Researcher: A phenylalanine on a helix, with several methionines nearby, marks the site on this target, a ketosteroid isomerase-related protein from Mucilaginibacter.

The target sequence is: MTTKEIVQQVIDAFDNNDVEKILSFFADDVKWTMKGSSVTFMNGKNEVEQFLGGMEDVKMVSSTKEHIIVEGNTVAVDGLVQCKDKNGKDMAMYYADIYELENDKVKKVTSYIVDKKE

The starting minibinder, 73 residues long, is: PMSVDSFAFLKVMLKKVRLFVKEVREAPGGSVEDPENREKLRRLLDSLFDEVRENKGEEGVREFRKMLEEEYG

Folding the sequences together gives this model.
């Protein structure tokens, strides 16, 4: 599979909250850095799995991709996610994710998260 | 009302608790009710609540406590 095809499948798996499929594309030693008002880190597939688990409290309403840019083994995706929390209250964010692949696996993800005010 | 930024941060904190519990339960004969594991969990939680307070204030602490109650009772 090409780098583009791999990331397209990862994006689709995220959109479908298909945790098993997401993890199948991640390296065992993946690093995921999330940058918002605070910076947090997930190191290794086990931490990513525990983070992704229990997302049933949040229902995705829509996911819009503005740009998908591929250069070598790096992919940048930005867009808007709209969800509802468990009480039906609206939540939204703008995001930019940078994926870095190695040996056809996601080795690093850097995410930028900006709350969308209503 | 919790922002997505705060929710993501708190989910990362919750992940650390989930990982601890998973590792304890997977050990031979392991139980989170064992005194040693209860003490380790208490120290972990104290550290996480401090981190939550520092980054998200008392509102974050209230939301994190709520998340834990919903997850573990």
């Amino acid at each position: 599979m090409t780098t583009k095809e791999i990331v397209q499948q990862v994006i689709d798996a995220f959109d479908n909250n298909d945790v098993e499929k997401i993890l199948s594309f991640f390296a065992d030693d993946v690093k995921w850095t999330m940058k918002g008002s605070s910076v947090t880190f997930m190191n290794g597939k086990n931490e990513v799995e525990q983070f992704l688990g229990g997302m049933e409290d949040v229902k995705m309403v829509s996911s819009t991709k503005e740009h998908i840019i591929v250069e070598g083994n790096t992919v940048a995706v930005d867009g808007l996610v709209q969800c509802k929390d468990k009480n039906g209250k609206d939540m939204a964010m703008y995001y930019a994710d940078i994926y870095e692949l190695e040996n056809d696996k996601v080795k690093k993800v850097t995410s930028y998260i900006v709350d969308k005010k209503e | 009302p919790m922002s997505v930024d705060s929710f993501a941060f708190l989910k990362v904190m919750l992940k650390k608790v989930r990982l601890f519990v998973k590792e304890v339960r997977e050990a031979p004969g392991g139980s989170v009710e064992d005194p040693e594991n209860r003490e380790k969990l208490r120290r972990l939680l104290d550290s996480l609540f401090d981190e939550v307070r520092e980054n998200k204030g008392e509102e974050g602490v209230r939301e994190f406590r709520k998340m834990l109650e919903e997850e573990y009772g």

Modeller: All structures here are predicted, and every verdict on binding is computed from their interfaces rather than measured.

Researcher: With the start as the baseline, take R18Q. Binder Arg18, in helix 1, lies against target Gln50 and hydrogen-bonds to the backbone of Gln50 and Gly53. What happens?

Modeller: A large predicted loss, and the mutant cannot be placed reliably on the target. Glutamine may be too short to keep backbone bonds that this baseline depends on.

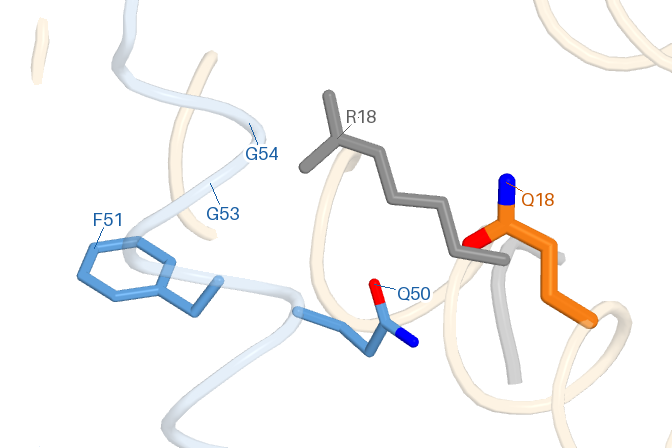
R18Q beside target Gln50 and Gly53, with the old side chain gray, the new one orange and target residues blue. Dashes in these pictures mark polar contacts in a single prediction; the text follows the consensus of the predictions, so the two can differ.

Researcher: And R18I, at that same contact with target Gln50 and Gly53?

Modeller: It ranks far worse, again with an uncertain placement. Isoleucine's side chain cannot donate hydrogen bonds, which probably matters here.

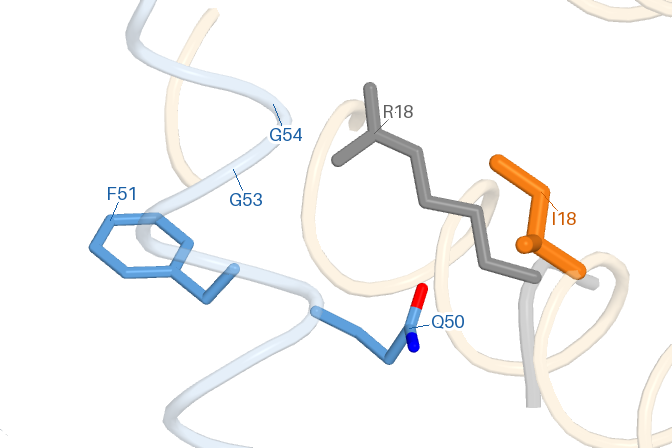
R18I near target Gln50, Phe51, Gly53 and Gly54.

Researcher: Binder Lys11, also in helix 1, touches target Phe51 and hydrogen-bonds to the backbone of Phe51 and Gly53. What does K11Y do?

Modeller: The modelled interaction gets much weaker, and no dependable arrangement emerges. A rigid ring presumably cannot reach those backbone oxygens as lysine's flexible, charged arm does.

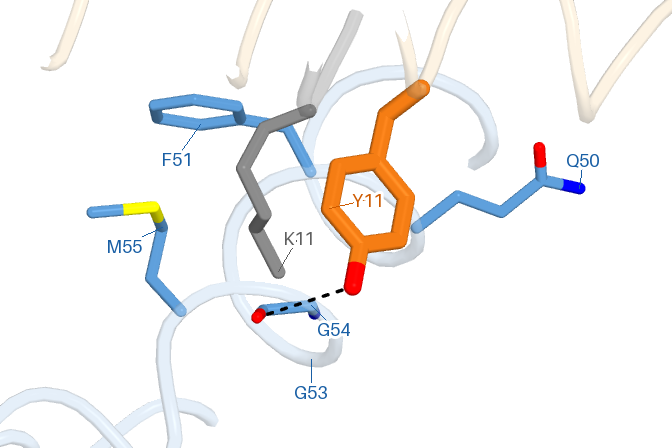
K11Y with target Phe51, Gly53 and Met55.

Researcher: In binder helix 2, Lys56 hydrogen-bonds to target Ser37. How does K56H fare?

Modeller: It is a far poorer predicted binder, with no trustworthy contacts to inspect. Histidine may fall short of the serine's loop.

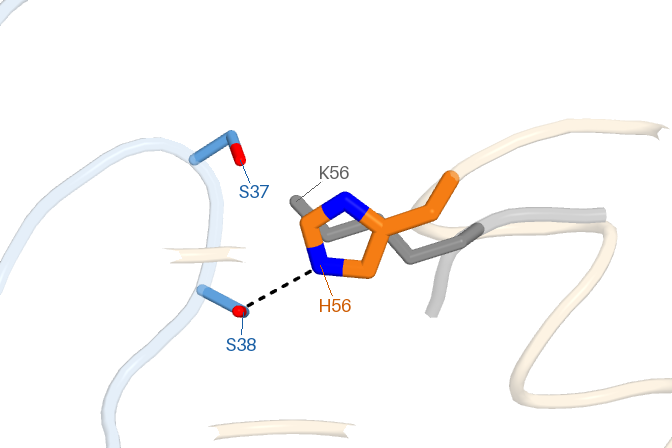
K56H beside target Ser37 and Ser38.

Researcher: Binder Asp5, early in helix 1, meets target Gly36 and hydrogen-bonds to Ser37. Its backbone bonds to target Asp115, whose negative charge lies close to its own. What about D5K?

Modeller: The predicted loss is large, and the binding position is unresolved. Lysine might seem to suit Asp115, but its length and positive tip may fit badly against the Ser37 loop.

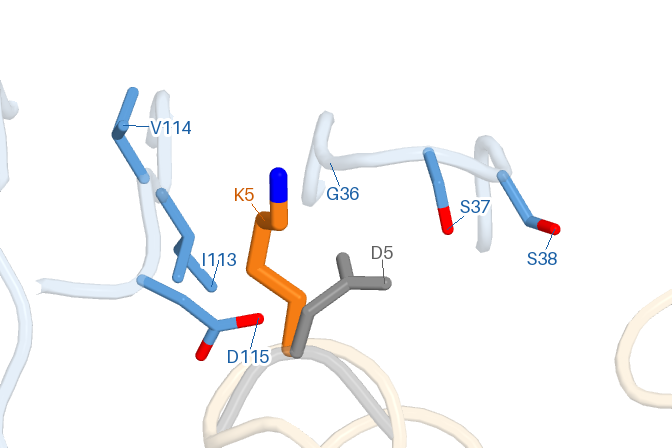
D5K laid onto the baseline's pose, near target Gly36, Ser37 and Asp115.

Researcher: Binder Lys22, in helix 1, only grazes target Gln50. What follows from K22G?

Modeller: The mutant ranks much worse and has no settled placement. So faint a contact does not explain that; glycine may destabilize the helix.

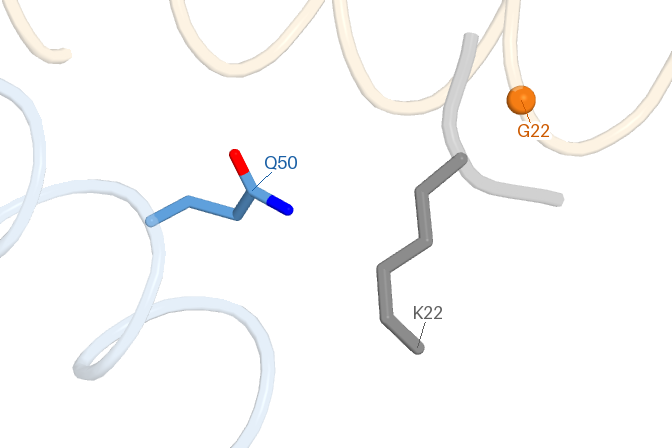
K22G next to target Gln50.

Researcher: How about K11I, replacing the binder lysine that bonds to the backbone of target Phe51 and Gly53?

Modeller: A predicted loss, though smaller than with tyrosine. The complex is uncertain, but the missing amine is a plausible cause in both. The start remains the baseline.

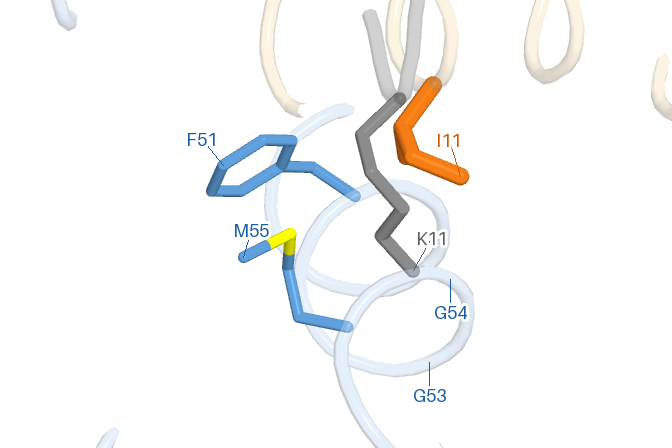
K11I among target Phe51, Gly53, Gly54 and Met55.

Researcher: Binder Pro1, in the opening loop, makes no consistent contact with the target. What does P1S bring?

Modeller: A predicted gain, so this mutant becomes the baseline. Ser1 brushes target Asp85 and Lys89, binder Phe7 and Lys11 now meet target Met55, and binder Lys66 no longer sits near the like-charged target Lys86. The benefit may come indirectly, through a small shift in seating.

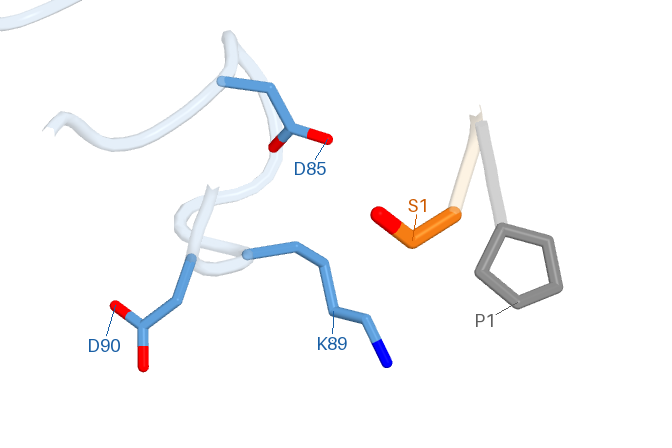
P1S with target Asp85, Lys89 and Asp90.

Researcher: On that baseline, K56T replaces the binder lysine bonded to target Ser37. With what result?

Modeller: The modelled interaction becomes far weaker, and its geometry is unclear. As with histidine, the shorter side chain probably lacks the reach.

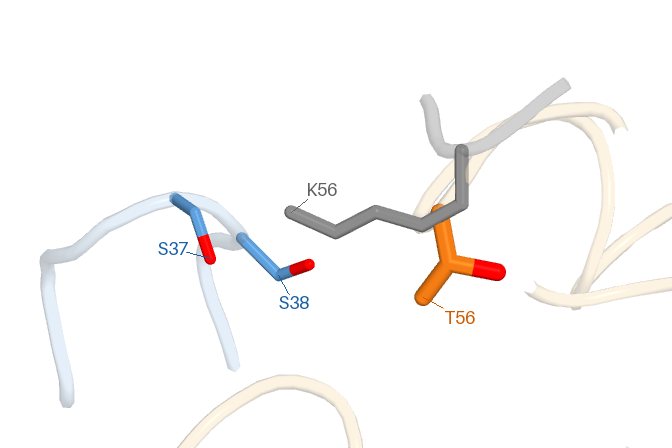
K56T near target Ser37 and Ser38.

Researcher: D5E keeps the charge of binder Asp5, which contacts target Gly36, Ser37 and Asp115. How does it rank?

Modeller: Worse. Glu5 touches target Ile113 and still bonds to the Ser37 side chain, but loses the bond to its backbone, while binder Phe7 and Lys11 leave target Met55. The extra length may displace the helix without relieving the repulsion from Asp115.

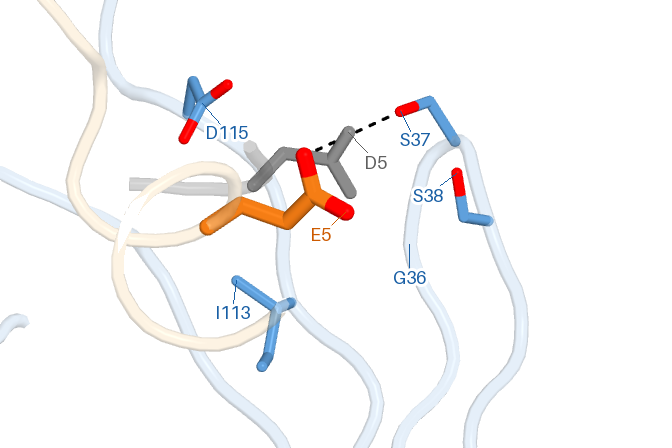
D5E beside target Gly36, Ser37, Ile113 and Asp115.

Researcher: Binder Ala8, in helix 1, only just reaches target Met34, Phe51 and Ile113. What comes of A8L?

Modeller: It is a far better predicted binder and the new baseline. Leu8 rests against target Met55 and Ile113, probably filling hydrophobic space that alanine leaves empty. Binder Lys11 also trades its bonds to the Phe51 and Gly53 backbone for one to target Gly54, and gains a salt bridge with Asp57.

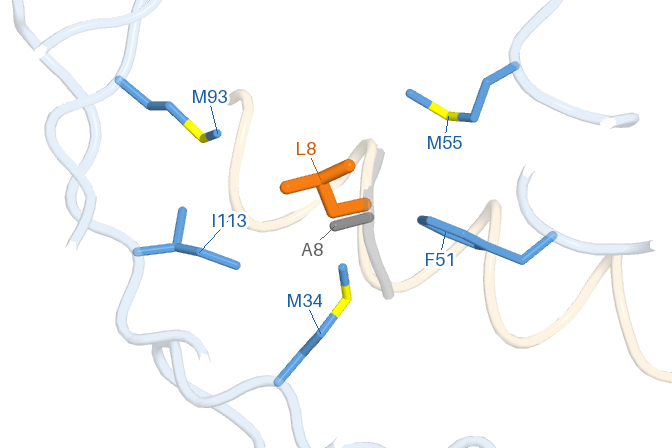
A8L among target Met34, Phe51, Met55 and Ile113.

Researcher: Binder Lys11 now lies along target Phe51, Gly54 and Met55 and pairs with Asp57. What does K11D do?

Modeller: It brings a large predicted loss. Asp11 retains only the Met55 contact. A short acid can neither donate to a backbone oxygen nor pair with Asp57, and the swaps here all suggest a need for lysine's reach and charge.

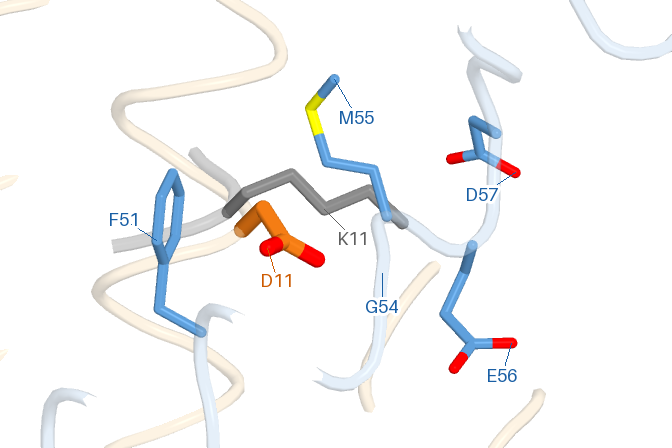
K11D with target Phe51, Gly54, Met55 and Asp57.

Researcher: Binder Lys15, a helical turn along, touches target Met42, Gln50 and Phe51 and forms a salt bridge with Glu47. What about K15A?

Modeller: The modelled interaction gets stronger, and the swap joins the baseline. Ala15 still meets Gln50 and Phe51. The salt bridge goes, but binder Val12 reaches target Met42 and binder Lys16 hydrogen-bonds to the backbone of target Phe41. A small, helix-friendly residue may let its neighbours settle closer.

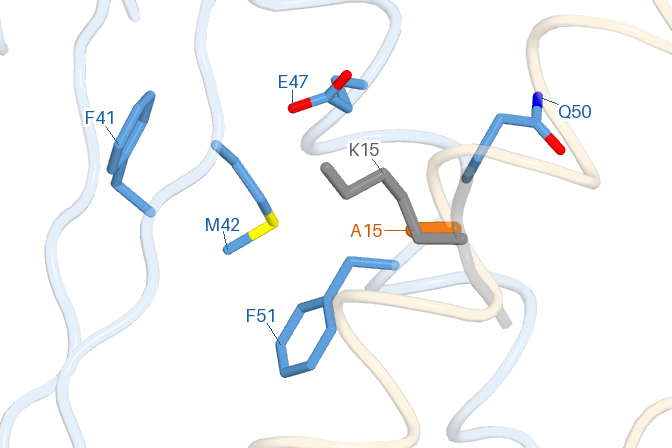
K15A near target Phe41, Met42, Glu47, Gln50 and Phe51.

Researcher: Binder Asp5 still bonds to target Ser37, close to Gly36 and Asp115. How does D5I compare?

Modeller: It ranks about level, so Asp5 stays. Ile5 loses the Ser37 bonds but touches target Gly36 and Ile113 and keeps the backbone bond to Asp115. Nonpolar contact and relief from charge repulsion may offset the loss.

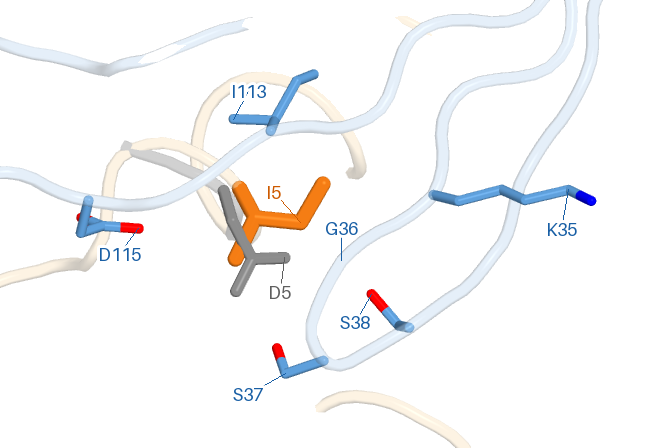
D5I beside target Gly36, Ser37, Ile113 and Asp115.

Researcher: And L8Y, where binder Leu8 contacts target Met55 and Ile113?

Modeller: Predicted binding is essentially unchanged, and Leu8 is kept. Tyr8 adds target Met34, Phe51 and Met93 to those contacts, so the site has room for a ring, but leucine may already supply most of the benefit.

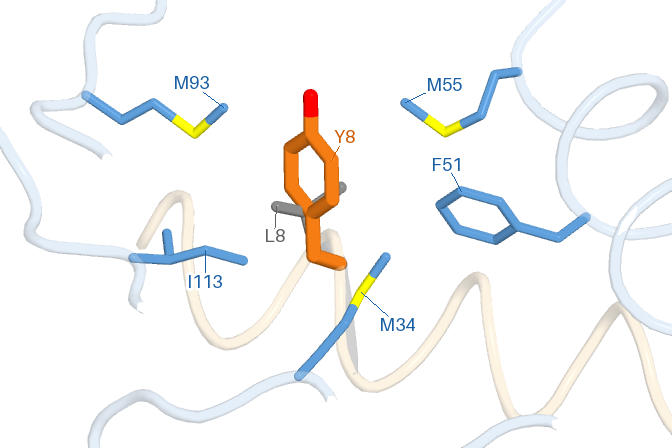
L8Y among target Met34, Phe51, Met55, Met93 and Ile113.

Researcher: Binder Arg18 now lies against target Gln50, bonding to its backbone and side chain. What happens with R18H?

Modeller: There is no clear predicted gain or loss, so Arg18 remains. His18 touches Gln50 without those bonds, and binder Lys11 loses its salt bridge to target Asp57. Either histidine substitutes better than glutamine and isoleucine, or this baseline relies less on position 18; these mutants cannot separate the two.

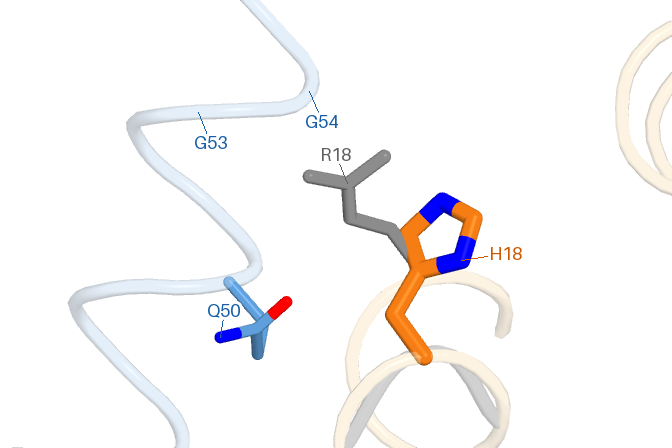
R18H with target Gln50, Gly53 and Gly54.

Researcher: Binder Ser1 now hydrogen-bonds to target Lys89. What does S1Q change?

Modeller: The ranking holds about steady, and Ser1 stays. Gln1 bonds to the backbone of target Asp90 instead, suggesting that the chain end can exchange one polar contact for another.

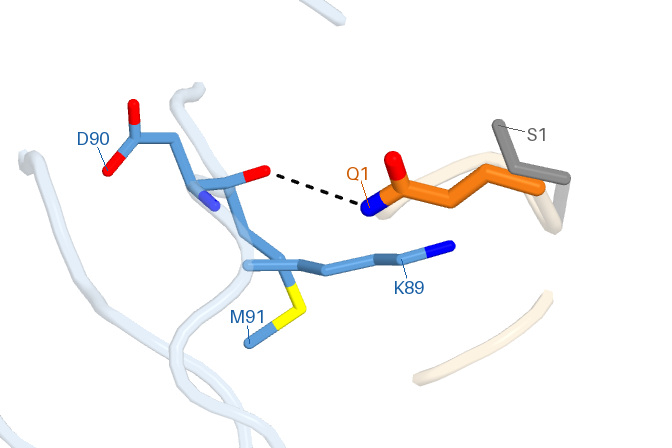
S1Q near target Lys89, Asp90 and Met91.

Researcher: Which design is best overall?

Modeller: The one carrying P1S, A8L and K15A. It ranks far better than the start, and its interface is predicted with confidence.

Its sequence is: SMSVDSFLFLKVMLAKVRLFVKEVREAPGGSVEDPENREKLRRLLDSLFDEVRENKGEEGVREFRKMLEEEYG

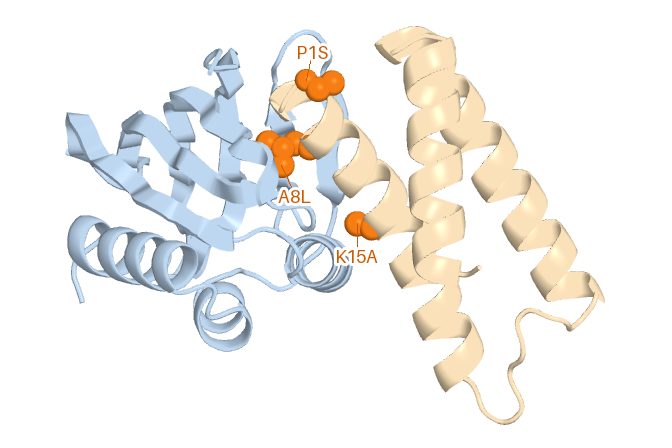
The whole final complex, with the target pale blue, the binder pale orange and side chains that differ from the start as orange spheres.

Researcher: So what does this target want from a binder?

Modeller: The predictions favor a helix with a hydrophobic face. Binder Val4, Phe7, Leu8 and Val12 cover target Phe51, Ile113 and the surrounding methionines. Position 8 does best with a sizeable side chain, leucine or tyrosine, position 15 with small alanine over lysine, and position 1 with serine or glutamine over proline.

Around that face, they favor long, positive donors: binder Lys11 for target Gly54 and Asp57, Lys56 for target Ser37 and Ser38, and Arg18 for target Gln50, although histidine is tolerated there in the best design. Position 5 accepts aspartate or isoleucine. The predictions argue against replacing Lys11 or Lys56, against lysine or glutamate at 5 and, at least in the starting design, against glutamine or isoleucine at 18 and glycine at 22.